The surface our binder covers is mostly helical, with exposed aromatic and methionine side chains bordered by charged residues and loops. It belongs to a bacteriophage tail assembly chaperone.

Here is that target's sequence: MSLSKDQIFAAEDTGLLKVHVPEWNGDVYIRVMSVGERDAYENEWQRKKDTGVDDFRTKFLVRCLVDENGVRLFDNGDVAKLATKSARVMNRLWMAAMEHNSLSDTSIEELAKNSDPGPQAGHS

And here is the starting binder, a nanobody: QLQLVESGGGLVQAGGSLRLSCTASGSTFIMGWFRQGPGKEREFVAYILVDTGATYYADSVKGRFTISRDNAKNTLYLQMNSLKSEDTAVYYCAAISRSRPSAFVWGKGTRVTVSS

Predicted starting complex, target first:
């Protein structure tokens, strides 16, 4: 049975990842960016050409860190202040955020990769 | 499409060493290693920034594992020394391409078993 337009828009297709941060004595939550938000992030990346490494962890995290209700904690103006936080904690959060967002893309790529491999040219 | 091919996994006794390799078929921004032990979630091991060579390690492997890269061969290495039974896992090569910085591309993995 094929999905309707309204069914697609109504469906919940992502969830929050809860991450405990002992160094901050609390929890944060990571959301999955929408395809539009991810495209916007990647377009900003491409426009900056030679600064791909500058603040790359915090630039990604301000888009993904949310409260328990899924409301963003930070905006792009917070990148510089977040960049003052410990590299150990920020790296751990960035890796969790990348994996939580990457599983959506990896699932599509894995399905394509695991589809019918096609005939091998095994003899001439 | 960026592809990653790992090798070098195997059976080794505790205290021993192994070197894993991963060759990438395209341009990368970040390359790294993750692992998944029996009954555990996948966890970060180490990564390297391709342009600067800067490296980052999980606390559990710091001082024992060394990540490195051969730019000419587009090959990532993980030198694993002083191996422990806790290091038993499938090790996955992972990379971020310059064109899609918001997603990892994953290899198939290589199994490392550390026996006591």
């Amino acid at each position: 049975m094929s999905l309707s337009k309204d069914q697609i828009f109504a469906a919940e297709d992502t969830g929050l990842l809860k991450v405990h941060v002992p160094e901050w004595n609390g929890d944060v939550y990571i959301r999955v960016m929408s395809v539009g938000e991810r495209d916007a992030y990647e377009n900003e990346w491409q426009r900056k050409k030679d600064t791909g490494v500058d603040d790359f962890r915090t630039k990604f995290l301000v888009r993904c860190l949310v409260d328990e209700n899924g409301v963003r904690l930070f905006d792009n103006g917070d990148v510089a202040k977040l960049a003052t936080k410990s590299a150990r904690v920020m790296n751990r959060l960035w890796m969790a955020a990348m994996e939580h967002n990457s599983l959506s893309d990896t699932s599509i790529e894995e399905l394509a990769k695991n589809s019918d491999p096609g005939p091998q040219a095994g003899h001439s | 499409q960026l592809q990653l091919v790992e090798s070098g996994g195997g059976l080794v006794q505790a205290g021993g060493s192994l070197r894993l390799s991963c060759t990438a078929s395209g341009s990368t921004f970040i390359m790294g290693w993750f692992r998944q032990g029996p009954g555990k979630e996948r966890e970060f091991v180490a990564y390297i920034l391709v342009d600067t060579g800067a490296t980052y390690y999980a606390d559990s492997v710091k001082g024992r594992f060394t990540i490195s890269r051969d730019n000419a061969k587009n090959t990532l290495y993980l030198q694993m020394n002083s191996l422990k039974s806790e290091d038993t896992a499938v090790y996955y090569c992972a990379a971020i391409s310059r064109s899609r910085p918001s997603a990892f591309v994953w290899g198939k993995g290589t199994r490392v078993t550390v026996s006591s």

Numbering runs straight along each chain, without an antibody scheme. All structures and binding effects here come from computation, not measurement. Each trial makes replacements in the best design so far, the incumbent.

We begin with F to L at position 29 and I to S at position 30. F29 rests on the target's W45, V53 and F56, and I30 on its F56 and W94. The pair is expected to leave binding about as is. L29 loses target V53 and S30 makes little contact, but the binder shifts, and a new backbone hydrogen bond from S99 to target Q46 may compensate. We keep the starting design.

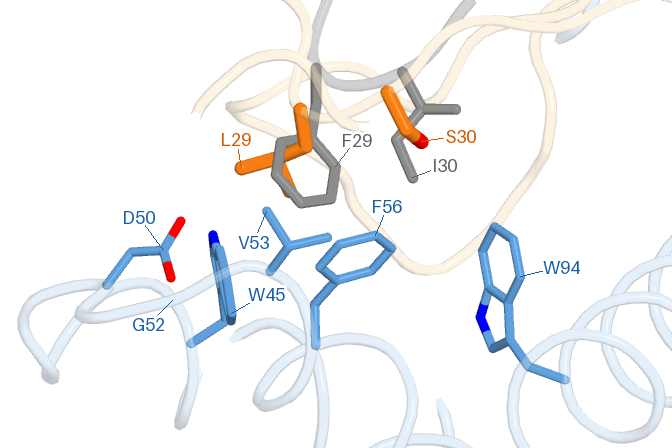
F to L at position 29 and I to S at position 30, with old side chains gray, new ones orange, and target residues, including W45, F56 and W94, blue. Dashes in these pictures mark polar contacts in a single prediction; only those that persist from model to model count as bonds in the text.

Next is L to Q at position 49, where leucine touches target F56. Relative to the incumbent, this seems to leave predicted complex formation unaffected. Glutamine meets the same ring, perhaps through its hydrocarbon stem. The incumbent stays.

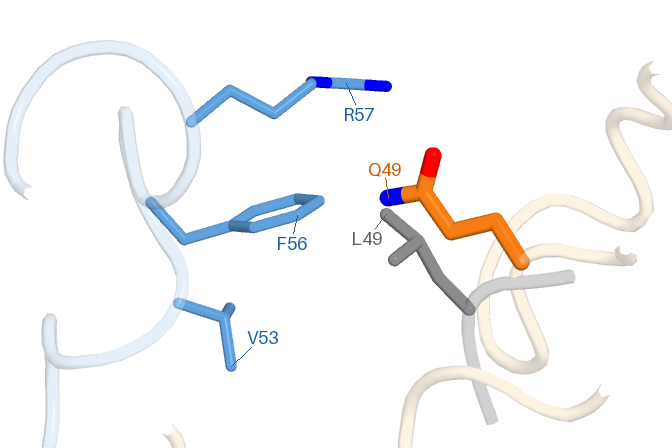
L to Q at position 49, beside target V53, F56 and R57.

Now take P to M at position 101, where proline lies against target E42 and W45. Upon this replacement, the complex is predicted to form more readily. Methionine reaches target Y41, W45 and V53, and the backbones of binder residues 101 and 102 gain hydrogen bonds to E42. A flexible hydrophobic chain probably suits this patch, and removing proline frees the backbone. M101 is carried forward.

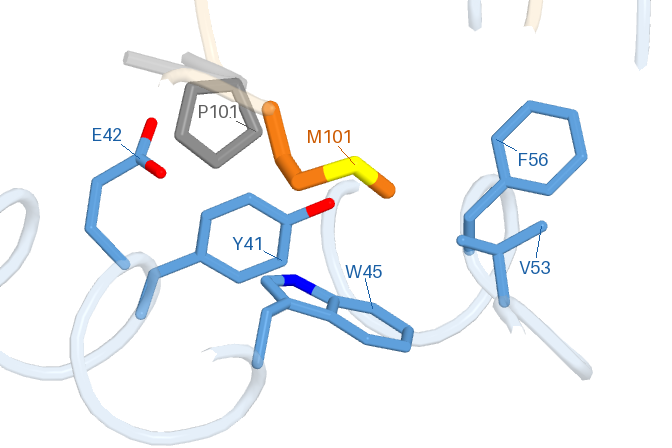
P to M at position 101, among target Y41, E42, W45 and V53.

We then try M to Y at position 101 with A to P at position 103. M101 has the contacts just described, while A103 grazes target R38, M98 and S102. If both are made, the binder is predicted to bind far worse. P103 gains contacts, but Y101 lacks the backbone bond to target E42, and binder S102 loosens its hold on target R38 and Y41. A bulky ring, a stiffer backbone or both may distort the loop.

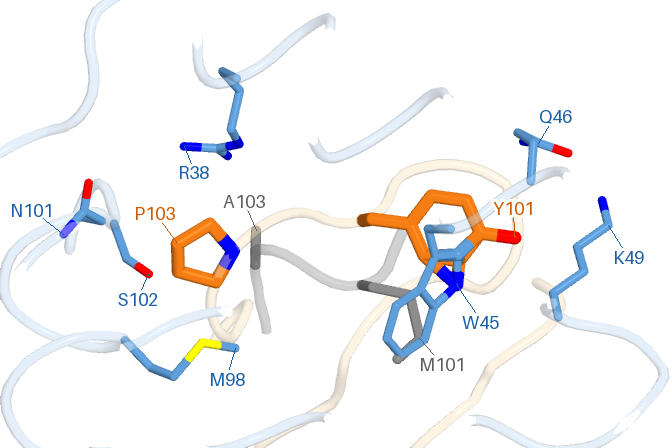
M to Y at position 101 and A to P at position 103, near target R38, W45 and M98.

Consider I to W at position 96, where isoleucine sits against target W94 and M98. The modelled variant associates far less readily than the incumbent. It has no reliable placement, so we can only suspect that tryptophan is too large here.

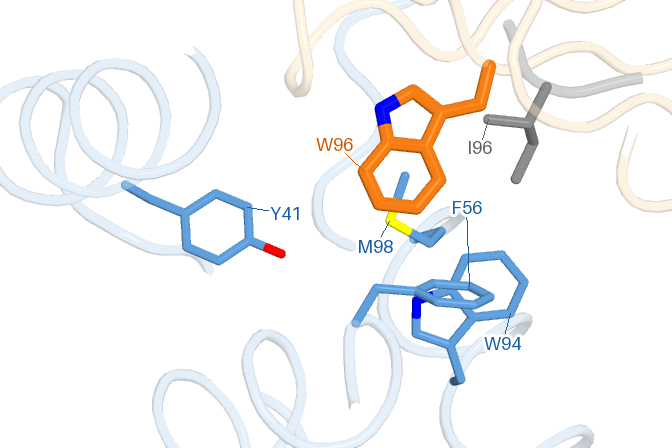
I to W at position 96, beside target W94 and M98.

Next come Y to N at position 47 and A to S at position 103. Y47 hydrogen-bonds to target N91 and leans on W94 and M95, while A103 only brushes the target. Per the model, the pair probably boosts affinity. N47 keeps the N91 bond and M95 contact, and S103 remains a light touch. The binder resettles, bringing its Y56 onto target A87 and R88, and M101 onto target F56. The smaller residue at 47 may permit this, though we cannot separate the two replacements. Both are carried forward.

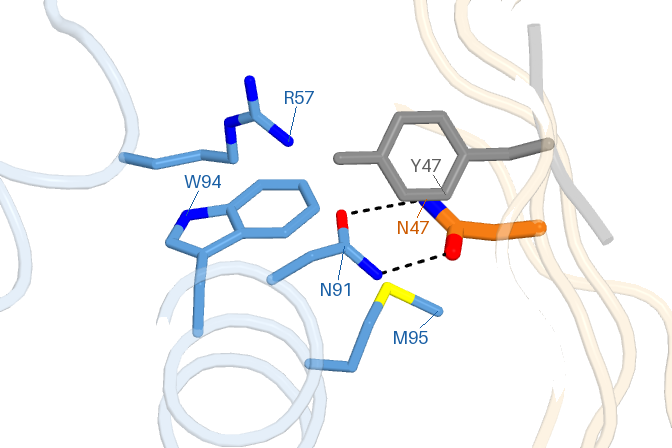
Y to N at position 47, facing target N91, W94 and M95.

Now we combine Y to F at position 56, I to L at position 96 and R to I at position 100. Y56 hydrogen-bonds to target R57 and touches A87, R88 and N91. I96 meets target W94 and M98, and R100 forms a salt bridge with target D105. The combination is expected to improve binding. That hydrogen bond and salt bridge disappear, but packing at 56 and 96 survives. Binder R98 now lies on target W45 and bonds to the G52 backbone, while the S99 backbone bonds to target Q46. This reseating of the loop may outweigh the losses. All three join the incumbent.

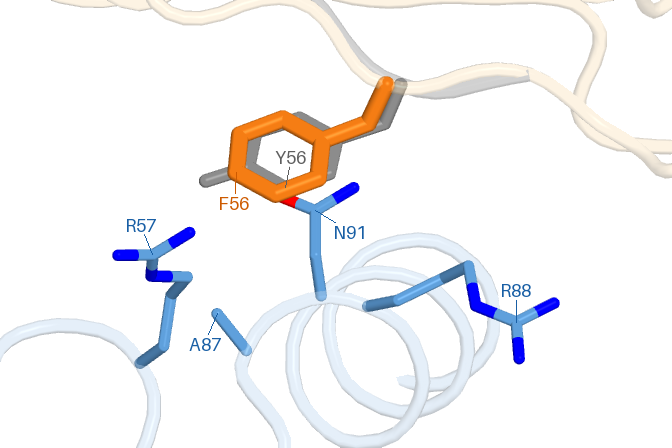
Y to F at position 56, near target R57, A87, R88 and N91.

We move to L to W at position 49 with L to D at position 96. L49 skims target F56 and R57, and L96 rests on target W94 and M98. Relative to the incumbent, the pair seems to strongly disfavor complex formation in the model. No dependable arrangement emerges. Burying a charge against hydrophobic residues is a plausible cause, although the tryptophan may contribute.

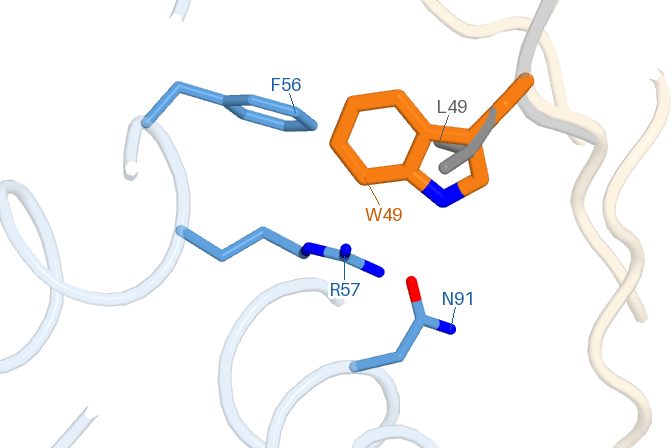
L to W at position 49, overlaid on the earlier design's pose near target F56, R57 and N91.

What about M to P at position 101? Methionine currently touches target W45 and V53, with a backbone bond to E42. Upon this reversal, the complex is predicted to form less readily. Proline keeps only W45, supporting the idea that this position benefits from both reach and an available backbone.

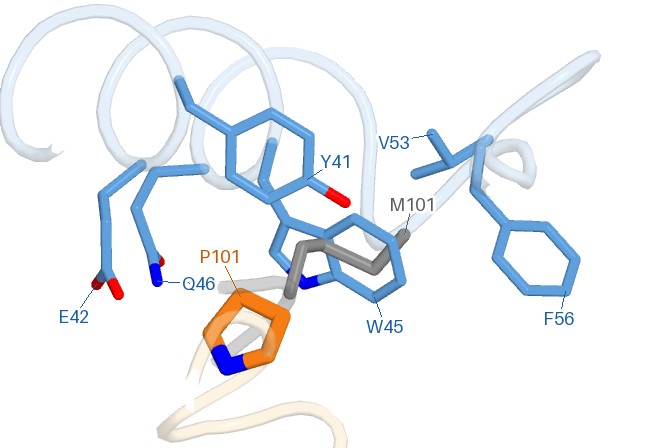
M to P at position 101, beside target E42, W45 and V53.

Then comes N to W at position 47, where asparagine bonds to target N91 and touches M95. With this replacement, the binder is predicted to bind far worse. Tryptophan contacts target N91, W94 and M95, but the hydrogen bond goes, and binder F56 leaves target A87. The large ring probably pushes neighboring contacts out of place.

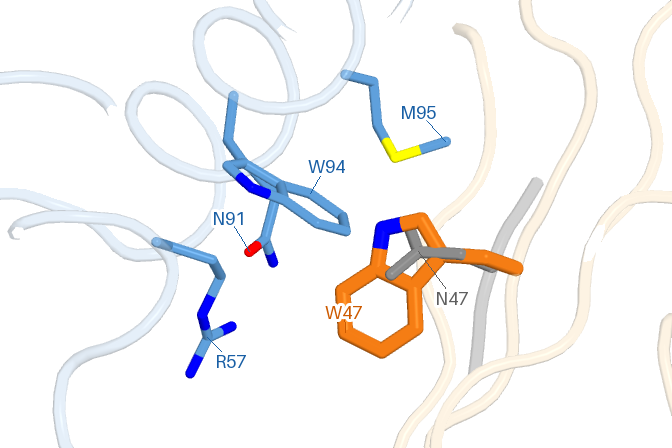
N to W at position 47, facing target N91, W94 and M95.

Our next trial joins L to W at position 49, I to N at position 100 and S to A at position 103. L49 grazes target F56 and R57, I100 grazes target E42 and Q46, and S103 touches target L103. The modelled variant associates far less readily. W49 settles on target V53, F56 and R57, but N100 and A103 make little contact, and binder R98 loses its hold on target W45 and Q46. The added packing apparently cannot repay that loss.

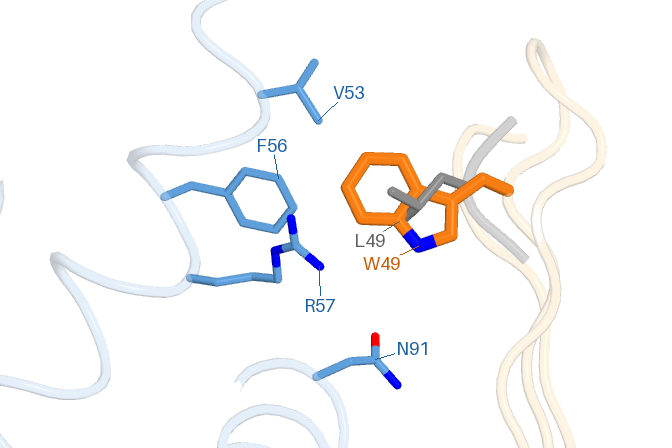
L to W at position 49, beside target V53, F56 and R57.

Now for F to Y at position 29 and F to W at position 104. F29 contacts target V53 and F56, while F104 covers target W94, M95 and M98. Per the model, these probably lower affinity sharply. The binder cannot be placed with confidence. One or both hydrophobic sites may resist a larger, more polar ring.

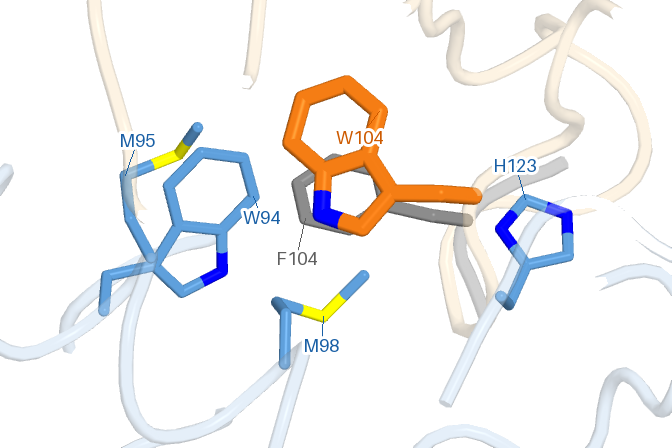
F to W at position 104, near target W94, M95 and M98.

We turn to F to D at position 56 and S to L at position 103. Binder F56 lies on target A87, R88 and N91, and S103 on target L103. The pair is expected to weaken binding greatly. There is no trustworthy structure to inspect. Aspartate might seem a partner for the target's arginine, but the ring's packing may matter more, or leucine may crowd the loop.

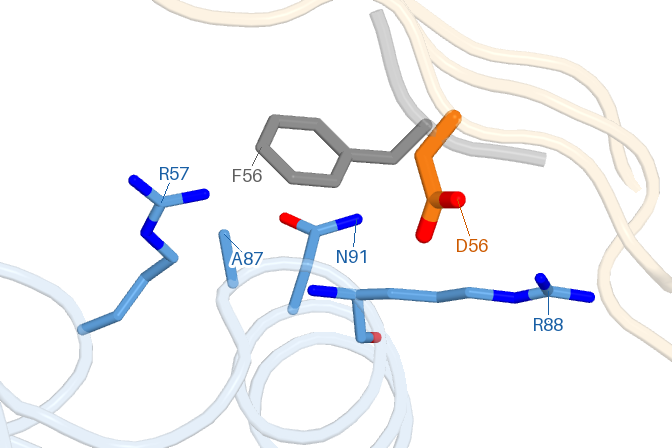
F to D at position 56, near target R57, A87, R88 and N91.

Next we make I to M at position 30, L to Q at position 49 and S to T at position 99. I30 touches target F56 and W94, L49 skims target F56 and R57, and the S99 backbone bonds to target Q46. Against the incumbent, the set seems to strongly disfavor predicted complex formation. Q49 gains a hydrogen bond to R57 and T99 keeps the backbone bond, but M30 loses target F56, and R98 releases target W45 and Q46. Since Q49 was neutral earlier, suspicion leans toward the other two.

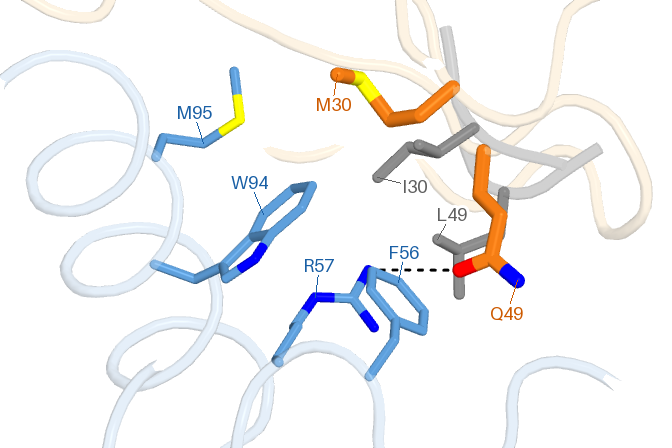
I to M at position 30 and L to Q at position 49, near target F56, R57 and W94.

Take I to M at position 100 with S to F at position 103. I100 brushes target E42 and Q46, and S103 meets target L103. Upon these replacements, the modelled complex forms less readily. M100 gains packing against target E42, and F103 against target R38, yet binder R98 loses target W45 and D50. Extra bulk may be displacing a more useful contact.

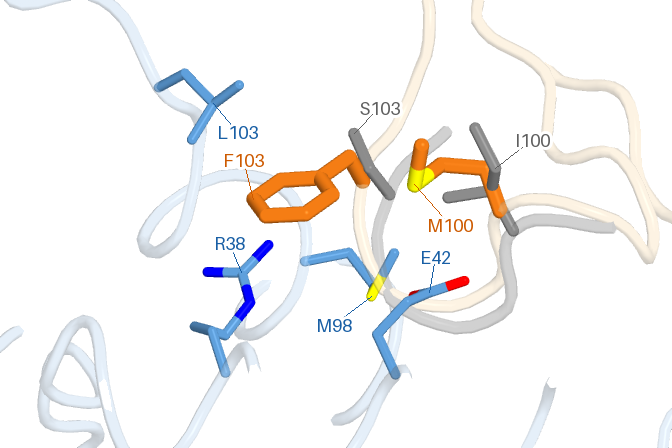
S to F at position 103 and I to M at position 100, near target R38, E42 and L103.

Now we try I to G at position 100 and S to G at position 102. I100 hardly engages the target, whereas binder S102 hydrogen-bonds to target R38 and E42 and touches Y41. If both are made, the binder is predicted to bind about equally well. The glycines form backbone bonds to target Q46 and Y41 respectively, and F29 and L96 reach target W45. A more flexible loop may be making up for contacts lost at 102 and 98. The incumbent stays.

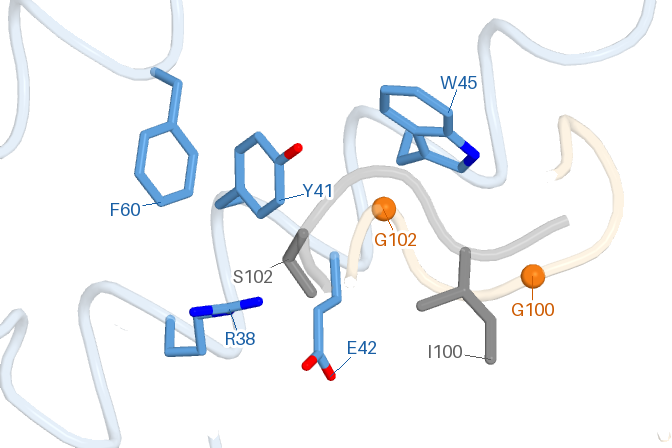
S to G at position 102 and I to G at position 100, near target R38, Y41 and E42.

Then there is S to G at position 99, whose backbone bonds to target Q46. This variant is predicted to associate far less readily, and has no credible placement. The contacts do not explain it, since glycine could make the same bond. Perhaps serine helps hold the loop's shape.

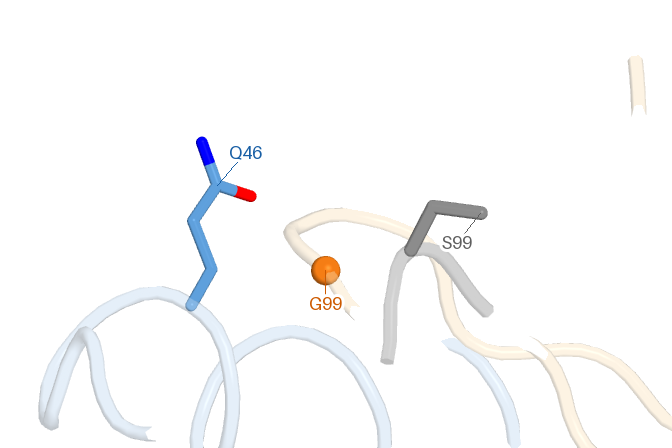
S to G at position 99, beside target Q46.

Another trial combines F to H at position 56, R to A at position 98 and S to V at position 103. Binder F56 covers target A87, R88 and N91, and S103 touches target L103. R98 lies on target W45 and hydrogen-bonds to W45, Q46, D50 and G52. Per the model, the combination probably lowers affinity greatly. No reliable complex emerges. Alanine cannot supply arginine's side-chain bonds, a likely cost, though the other replacements may share the blame.

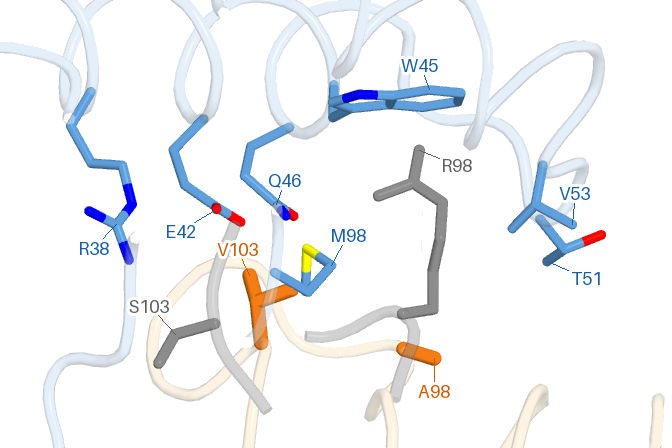
R to A at position 98 and S to V at position 103, overlaid on the earlier design's pose near target R38, W45 and Q46.

Consider also F to K at position 29, L to Y at position 49 and S to R at position 102. F29 rests on target V53 and F56, L49 grazes target F56 and R57, and binder S102 bonds to target R38 and E42. These are expected to weaken binding severely. The new contacts are uncertain, but lysine facing a hydrophobic patch and arginine near target R38 could both be costly.

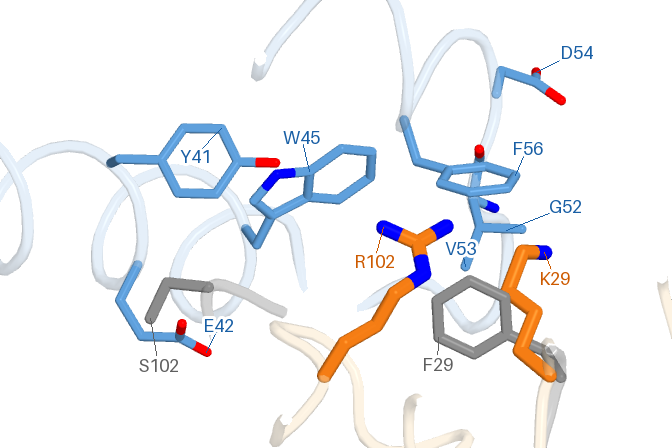
S to R at position 102 and F to K at position 29, overlaid on the earlier design's pose near target E42, V53 and F56.

The best design overall therefore carries the replacements that gave N47, F56, L96, I100, M101 and S103. It is predicted to bind far better than the start, with moderate confidence in its modelled interface.

Here is its sequence: QLQLVESGGGLVQAGGSLRLSCTASGSTFIMGWFRQGPGKEREFVANILVDTGATFYADSVKGRFTISRDNAKNTLYLQMNSLKSEDTAVYYCAALSRSIMSSFVWGKGTRVTVSS

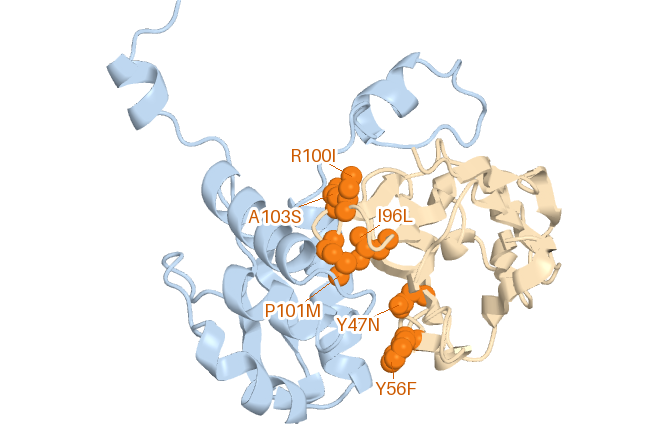
The whole final complex, with the target pale blue, the binder pale orange, and side chains that differ from the start as orange spheres.

So what does this target want? The predictions favor hydrophobic side chains over its W94, M95 and M98, supplied by binder I30, F34, F44, L96 and F104, with F29 covering target V53 and F56. They favor a compact hydrogen-bonding residue at 47 facing target N91, and a phenyl ring at 56 against target A87 and R88, though both arrived alongside other replacements. Binder D59 and R42 add salt bridges to target R88 and E99, whose worth is untested.

In the binder's long loop, the predictions favor arginine at 98 against target W45, serine at 99 beside target Q46, and methionine at 101, its backbone bonded to target E42. Small residues suit 102 and 103, and position 100 needs no salt bridge. They argue against tryptophan at 47 or 96, glycine at 99 and proline at 101, and, less directly, against charges on the hydrophobic patches or added bulk that pulls R98 off the target.